Researcher: The target is a TLDc domain-containing protein from Rotaria, possibly just one domain of it: MLINRSFRTSKKWSLIYKATEHDFSSDDFHRLCDNHGAILTLIETRRRLHRRKHDSIFGGYTTVPWSSQHRFHHDPQAFLFQLSQDDIIRFHLRSNDQIAVSHYPETGPVFGLNDIYICDRSNQCKLSHSKFPYSYEDLEENGKGRKTFSKSNHFFVHEIEVYTAIA

The starting binder is an antibody Fv, numbered sequentially along each chain: VH: QVQLQESGPGLVKPSETLSLTCTVSGGSIDVGIWSWVRQPPGKGLEWIGYIIFHFQKNYNPSLKSRLTISVDMSKSQFSLTLSSATAADTAVYYCARFNLFRRDYEEDYWGQGTLVTVSS VL: DIVMTQSPLSLPVTPGEPASISCRSSQSLLDIDGINYLAWYLQKPGQSPQLLIYLNSNRASGVPDRFSGSGSGTDFTLKISRVEAEDVGVYYCMQYGQGPFTFGQGTRLEIK

Co-folded model of the target and the binder:
Amino acid sequence: MLINRSFRTSKKWSLIYKATEHDFSSDDFHRLCDNHGAILTLIETRRRLHRRKHDSIFGGYTTVPWSSQHRFHHDPQAFLFQLSQDDIIRFHLRSNDQIAVSHYPETGPVFGLNDIYICDRSNQCKLSHSKFPYSYEDLEENGKGRKTFSKSNHFFVHEIEVYTAIA
Amino acid sequence: QVQLQESGPGLVKPSETLSLTCTVSGGSIDVGIWSWVRQPPGKGLEWIGYIIFHFQKNYNPSLKSRLTISVDMSKSQFSLTLSSATAADTAVYYCARFNLFRRDYEEDYWGQGTLVTVSS
Amino acid sequence: DIVMTQSPLSLPVTPGEPASISCRSSQSLLDIDGINYLAWYLQKPGQSPQLLIYLNSNRASGVPDRFSGSGSGTDFTLKISRVEAEDVGVYYCMQYGQGPFTFGQGTRLEIK
């Protein structure tokens, strides 16, 4: 799988949600993703050039299952990532005491305290945004600060894929 | 050094809209968990709701149908409106910046509180 | 809604003696991340609430080490190892693991 090559791991992953197949609504995201084990979430944004490859693929990993409760969770094993050409850039929590994920019943996946925030119907609504770096850090400046995941403060989403690890 | 100060009318007539503003100084309002809490006279504390980064709102369900929390980033203020006020809404209203979810605790900041009386 | 029940509601204490305040939740506050999302506040007369304990057992900045929080699940305790005159006020527990966030009724600590 592209995930295994990108992370240099042999973990087996099961796709549980793909927004272009299951709808971009937060209701469908939660129906399919809530209460599953360790979670890998990939987000793809579209460039304005019609026939070009998509601008970026980014996301996060957490051991905390998604939920429909209004909650915040710690997770020392969580990280964010960006795929750049054939490379992966990881962004770790500033400390183990940071909020790793935020759960809102009205949204898609949210990492940190809005380091990555995916709104409801994110393909139709430009309310997705990134406050990165906030809970997660960009120590080596491998990202572009607040422009790491999108050139604008708010963005449309082209695809969301959520995977759970298979034991 | 973040400081919060509530302002607004101290007296509201029944059925009118209760409206309060919290002015934030010494920090950015763009970032944080900005909350309202109230305390009826002689009673305990009641959480009203919060707004995160001027986008995500979480309201007490008992108030949700009458409640709006919003942010004015240009004035460094966040606001509370509660429509159709009744005598049960008489309380001291506090604004606060919560930071309770992180193990590397940063300070909570609370305003001094302002009494709002709902009376004819 | 998670109901928080404090006991006692009134706590007269002789200065220098220990005090203990109990807080019980109607549902477990232990989250899947292994953390109990419980806080303790002190409201001194005429003042805003001030945070004493967060995440069940962590003291807020500037809070003396005579204050400690413990417990898990549905049963939580705030202990004051030696009560000082400055500790007078109303103590509230609050759960913030699940909305709506809810407070206990308060425990009024008074010097006897």

Where does it sit?

Modeller: On target strands and loops that include His70 to His74, Asp97 to Ile99, Tyr104, Leu113 and Tyr134. All structures and outcomes here are predicted, and none is measured. Binder residues carry a VH or VL label.

Researcher: What about serine in place of VH Tyr105, which has no stable target contact?

Modeller: It ranks level with the start, which remains our template, the best design so far. Serine makes no stable contact either, though some contacts shift elsewhere.

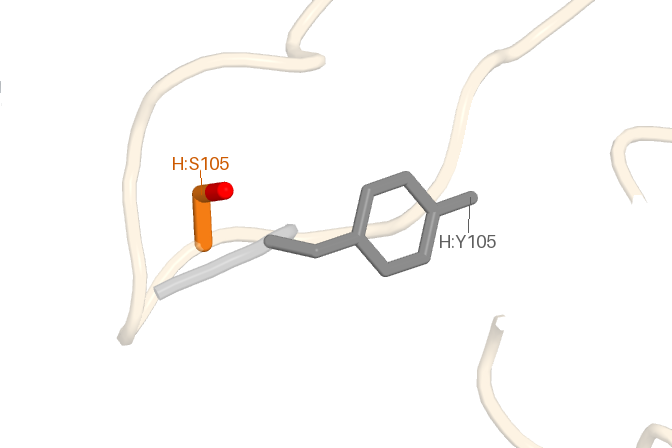
Serine in place of VH Tyr105, old side chain gray and new orange, with no target residue (otherwise blue) near enough to draw. Throughout, dashed lines are the polar contacts of just the one model drawn; the text goes by what most predictions agree on, which may be fewer bonds.

Researcher: And lysine in place of VH Ile52, which rests against target Phe72?

Modeller: Predicted affinity falls sharply, and no reliable pose emerges. A charged group is probably unwelcome in this hydrophobic contact.

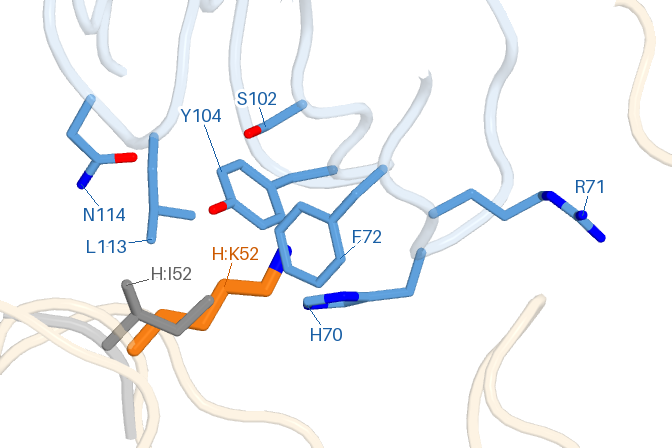
Lysine in place of VH Ile52, overlaid on the template's pose near target Phe72, Tyr104 and Leu113.

Researcher: Take isoleucine in place of VH Val31, asparagine in place of VH Phe53 and glutamate in place of VH His54. The valine touches target Tyr134, the phenylalanine covers Leu113, Asn114, Lys131 and Tyr134, and the histidine grazes Lys131.

Modeller: This candidate comes out far ahead in the prediction and becomes the template. Isoleucine reaches target Leu113, Lys131 and Tyr134, asparagine only brushes the surface, and glutamate has no lasting contact. The larger aliphatic side chain may take over the ring's packing, but no mutation can be credited separately.

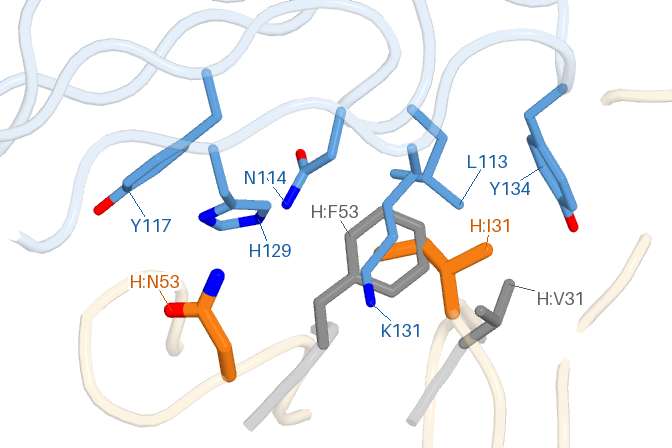
Asparagine in place of VH Phe53 and isoleucine in place of VH Val31, with target Leu113, Lys131 and Tyr134.

Researcher: VH Tyr105 still lacks a steady partner. What does serine in its place do on this template?

Modeller: Predicted affinity is essentially unchanged, so tyrosine stays. Serine finds no partner either, suggesting this side chain contributes little.

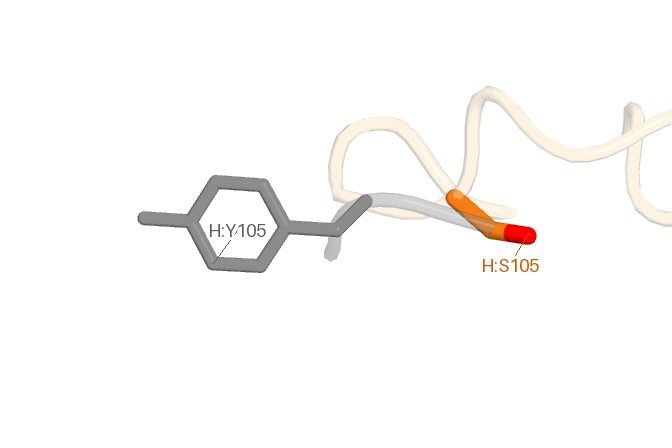
Serine in place of VH Tyr105, with no target residue within drawing range.

Researcher: Consider leucine in place of VH Arg103, with tyrosine in place of both VL Asp31 and VL Phe101. The arginine forms a salt bridge with target Asp97, the aspartate pairs with Arg71 and hydrogen-bonds to His73, and the phenylalanine has no regular contact.

Modeller: It ranks about even, and the template stands. Leucine meets target Ile99, Leu113 and Tyr134, VL Tyr31 leans on Arg71, and VL Tyr101 skims Phe72. Gains may offset the lost salt bridges.

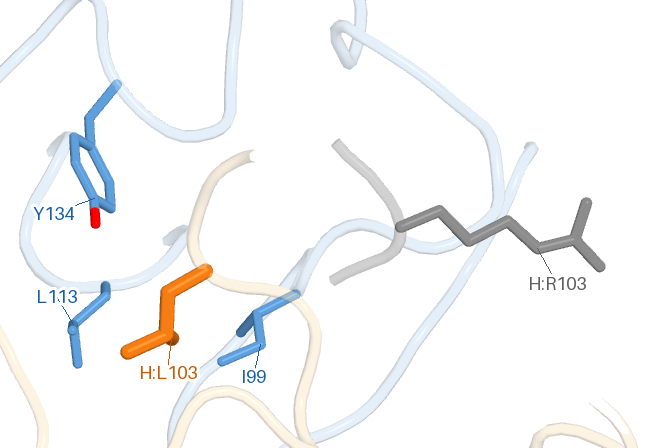
Leucine in place of VH Arg103, with target Ile99, Leu113 and Tyr134.

Researcher: How about alanine in place of VH Ile33, lysine in place of VH Arg102 and threonine in place of VL Tyr37? The isoleucine touches target Phe72, the arginine hydrogen-bonds to Gln98 and Tyr134, and the tyrosine lies against His74.

Modeller: That scores far below the template, with a placement too uncertain to read contacts from. Smaller side chains plausibly sacrifice packing and hydrogen bonds together.

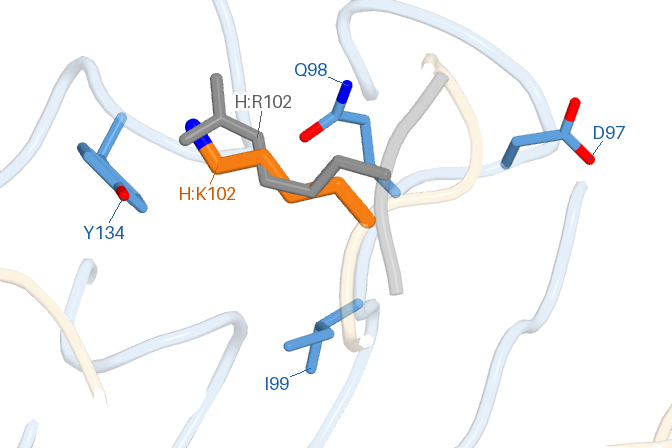
Lysine in place of VH Arg102, overlaid on the template's pose near target Asp97, Gln98, Ile99 and Tyr134.

Researcher: And tyrosine in place of VH Asp30, the salt-bridge partner of target Arg146?

Modeller: It ranks far worse. Tyrosine packs against target Lys131 and Arg146 and makes hydrogen bonds there, but these apparently cannot replace a negative charge beside basic residues.

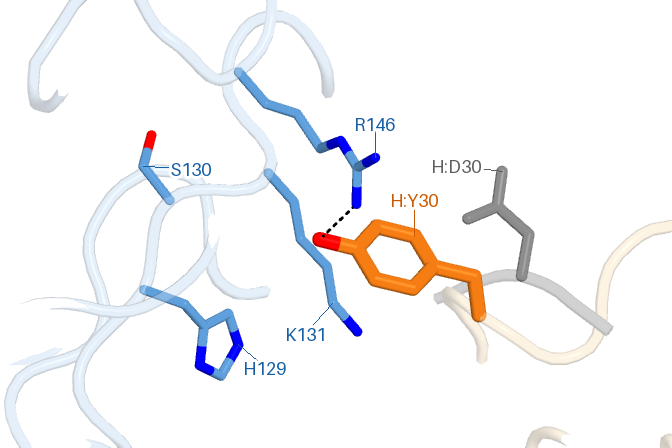
Tyrosine in place of VH Asp30, with target His129, Lys131 and Arg146.

Researcher: What of valine in place of VH Phe55, glycine in place of VH Gln56 and leucine in place of VH Arg103? The phenylalanine touches target Leu127, the glutamine lies against Tyr104 and Tyr117 while hydrogen-bonding to Asn114, and the arginine pairs with Asp97.

Modeller: Predicted affinity falls a long way. Valine reaches target Tyr117, but neither glycine nor leucine holds a contact. The lost packing and polar bonds probably go uncompensated.

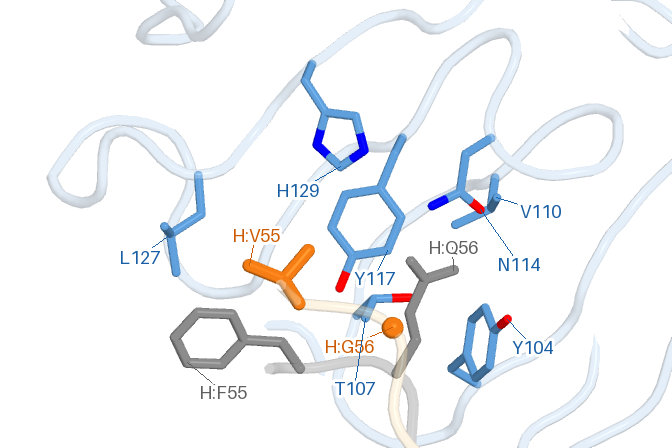
Valine in place of VH Phe55 and glycine in place of VH Gln56, with target Tyr104, Asn114, Tyr117 and Leu127.

Researcher: Take lysine in place of both VH Tyr50 and VH Arg102, plus isoleucine in place of VH Phe101. The tyrosine contacts target Phe72 and Tyr104, the arginine Gln98 and Tyr134, and the phenylalanine Phe72, His74 and Ile99.

Modeller: The candidate comes out far behind in the prediction. The lysines make only glancing contacts, while isoleucine touches target Ile99 and Leu113 but not Phe72. VH Ile52 also loses that ring, so stripping its packing is one likely cause.

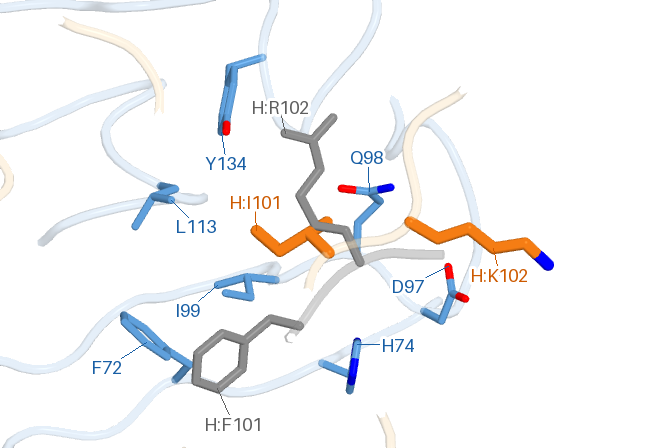
Isoleucine in place of VH Phe101 and lysine in place of VH Arg102, with target Phe72, Gln98, Ile99 and Tyr134.

Researcher: What about just tyrosine in place of VL Phe101, which has no persistent target contact?

Modeller: Predicted affinity rises, and this becomes the template. Tyrosine lightly touches target Phe72, and VH Arg102 gains packing against target Ile99. The hydroxyl may help settle neighbouring loops, though such small contact changes hardly explain the gain.

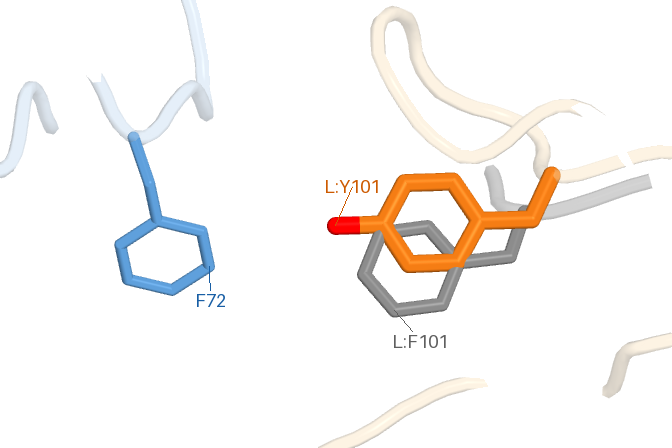
Tyrosine in place of VL Phe101, with target Phe72.

Researcher: Consider arginine in place of VH Ile33, threonine in place of VH Tyr50 and alanine in place of VH Phe55. The isoleucine touches target Phe72 and Leu113, the tyrosine Phe72 and Tyr104, and the phenylalanine Leu127.

Modeller: It scores far below the template and has no dependable pose. Adding charge while removing aromatic bulk probably disrupts the hydrophobic patch.

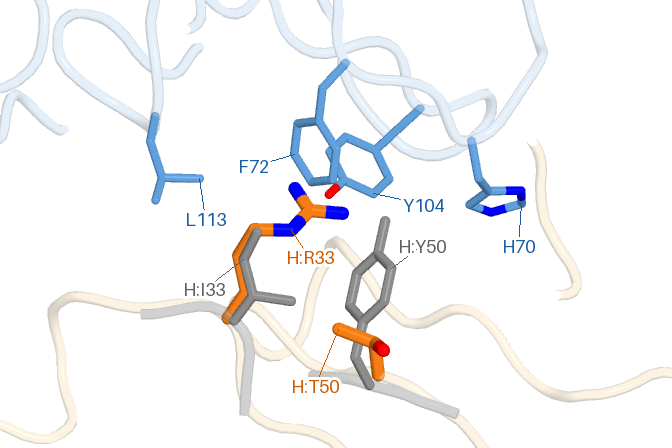
Arginine in place of VH Ile33 and threonine in place of VH Tyr50, overlaid on the template's pose near target Phe72, Tyr104 and Leu113.

Researcher: And leucine in place of VH Arg103, serine in place of VH Tyr105 and tyrosine in place of VL Asp31? The arginine engages target Asp97 and Gln98, the old tyrosine nothing steadily, and the aspartate Arg71 and His73.

Modeller: That ranks worse. Leucine lies against target Ile99, Leu113 and Tyr134, serine grazes Arg94, and VL Tyr31 meets His73. Since serine alone is neutral on earlier templates, the lost salt bridges are the likelier cost. VL Tyr101 may mask that cost in the earlier combination that ranks even.

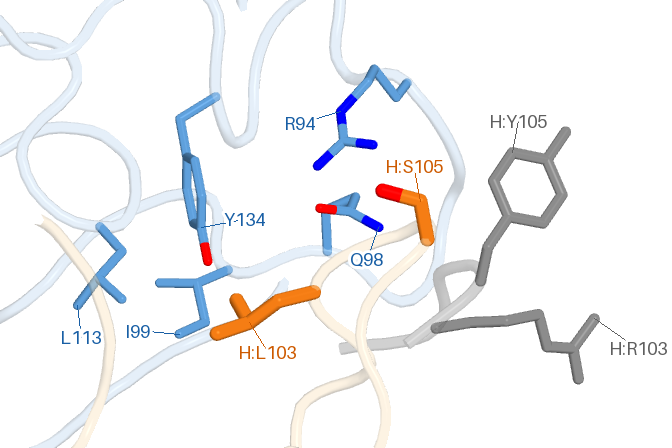
Leucine in place of VH Arg103 and serine in place of VH Tyr105, with target Arg94, Ile99, Leu113 and Tyr134.

Researcher: How about valine in place of VH Asn58, tyrosine in place of VL Asp31 and lysine in place of VL Ile35? The asparagine touches target His70, the aspartate Arg71 and His73, and the isoleucine His74.

Modeller: Predicted affinity falls steeply. Each replacement keeps the same neighbours, but the salt bridge to target Arg71 disappears, as do hydrogen bonds to His73, Asp97 and Tyr104, while others form. A more positive VL loop may suit this arginine and histidine stretch poorly, though the mutations' effects cannot be separated.

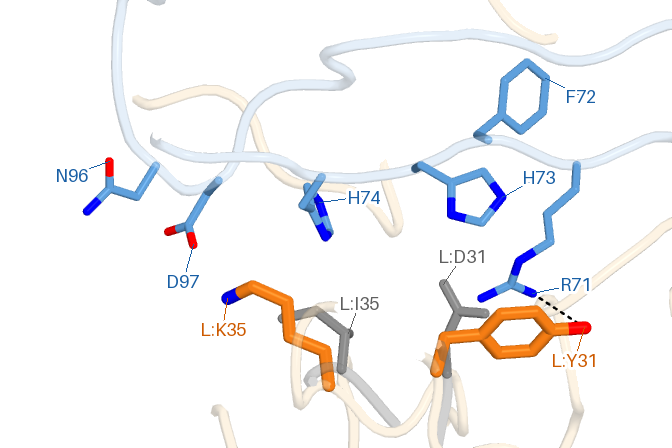
Tyrosine in place of VL Asp31 and lysine in place of VL Ile35, with target Arg71, His73 and His74.

Researcher: What of valine in place of VH Phe55, leucine in place of VH Arg103 and glycine in place of VH Asp104? The phenylalanine contacts target Leu127, the arginine Asp97 and Gln98, and the aspartate just reaches Arg94.

Modeller: It comes out behind in the prediction. Valine skims target Tyr117, glycine brushes Gln98, and leucine settles against Ile99, Leu113 and Tyr134. That packing apparently does not repay the lost salt bridge and aromatic contact.

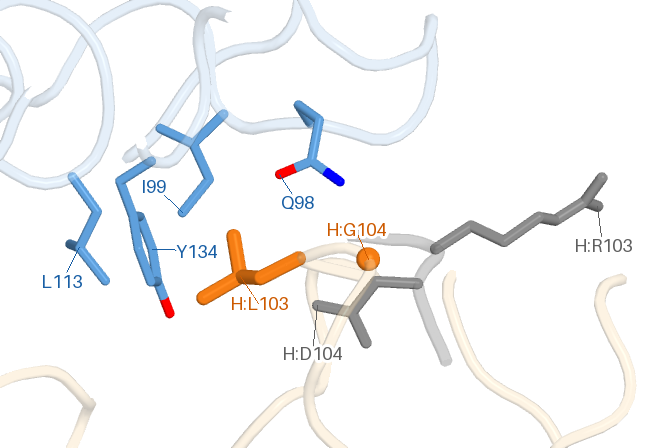
Leucine in place of VH Arg103 and glycine in place of VH Asp104, with target Gln98, Ile99, Leu113 and Tyr134.

Researcher: Which design ranks best overall?

Modeller: The one with isoleucine in place of VH Val31, asparagine in place of VH Phe53, glutamate in place of VH His54 and tyrosine in place of VL Phe101. It ranks far better than the start, with a confidently predicted interface: VH: QVQLQESGPGLVKPSETLSLTCTVSGGSIDIGIWSWVRQPPGKGLEWIGYIINEFQKNYNPSLKSRLTISVDMSKSQFSLTLSSATAADTAVYYCARFNLFRRDYEEDYWGQGTLVTVSS VL: DIVMTQSPLSLPVTPGEPASISCRSSQSLLDIDGINYLAWYLQKPGQSPQLLIYLNSNRASGVPDRFSGSGSGTDFTLKISRVEAEDVGVYYCMQYGQGPYTFGQGTRLEIK

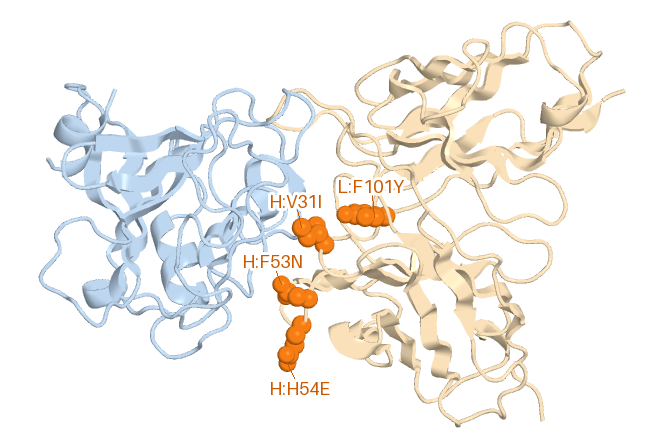
The final complex, target pale blue and binder pale orange, with side chains that differ from the start as orange spheres.

Researcher: So what does this target want from a binder?

Modeller: The predictions favor a hydrophobic centre, with aliphatic VH Ile33 and VH Ile52 and aromatic VH Tyr50 and VH Phe101 around target Phe72, and VL Tyr101 at its edge. VH Ile31 extends the packing to target Leu113 and Tyr134, and VH Phe55 covers target Leu127.

Around that centre they favor complementary charges: VH Asp30 facing target Lys131 and Arg146, VL Asp31 facing target Arg71, and VH Arg103 facing target Asp97. VH Gln56 and VH Arg102 supply hydrogen bonds, while VL Ile35 and VL Tyr37 flank target His74.

Single mutations support VH Asp30, VH Ile52 and VL Tyr101; the rest is inferred from contacts and combined mutations. The predictions argue against putting charge beside target Phe72, shrinking the side chains around it, or trading salt bridges for extra packing.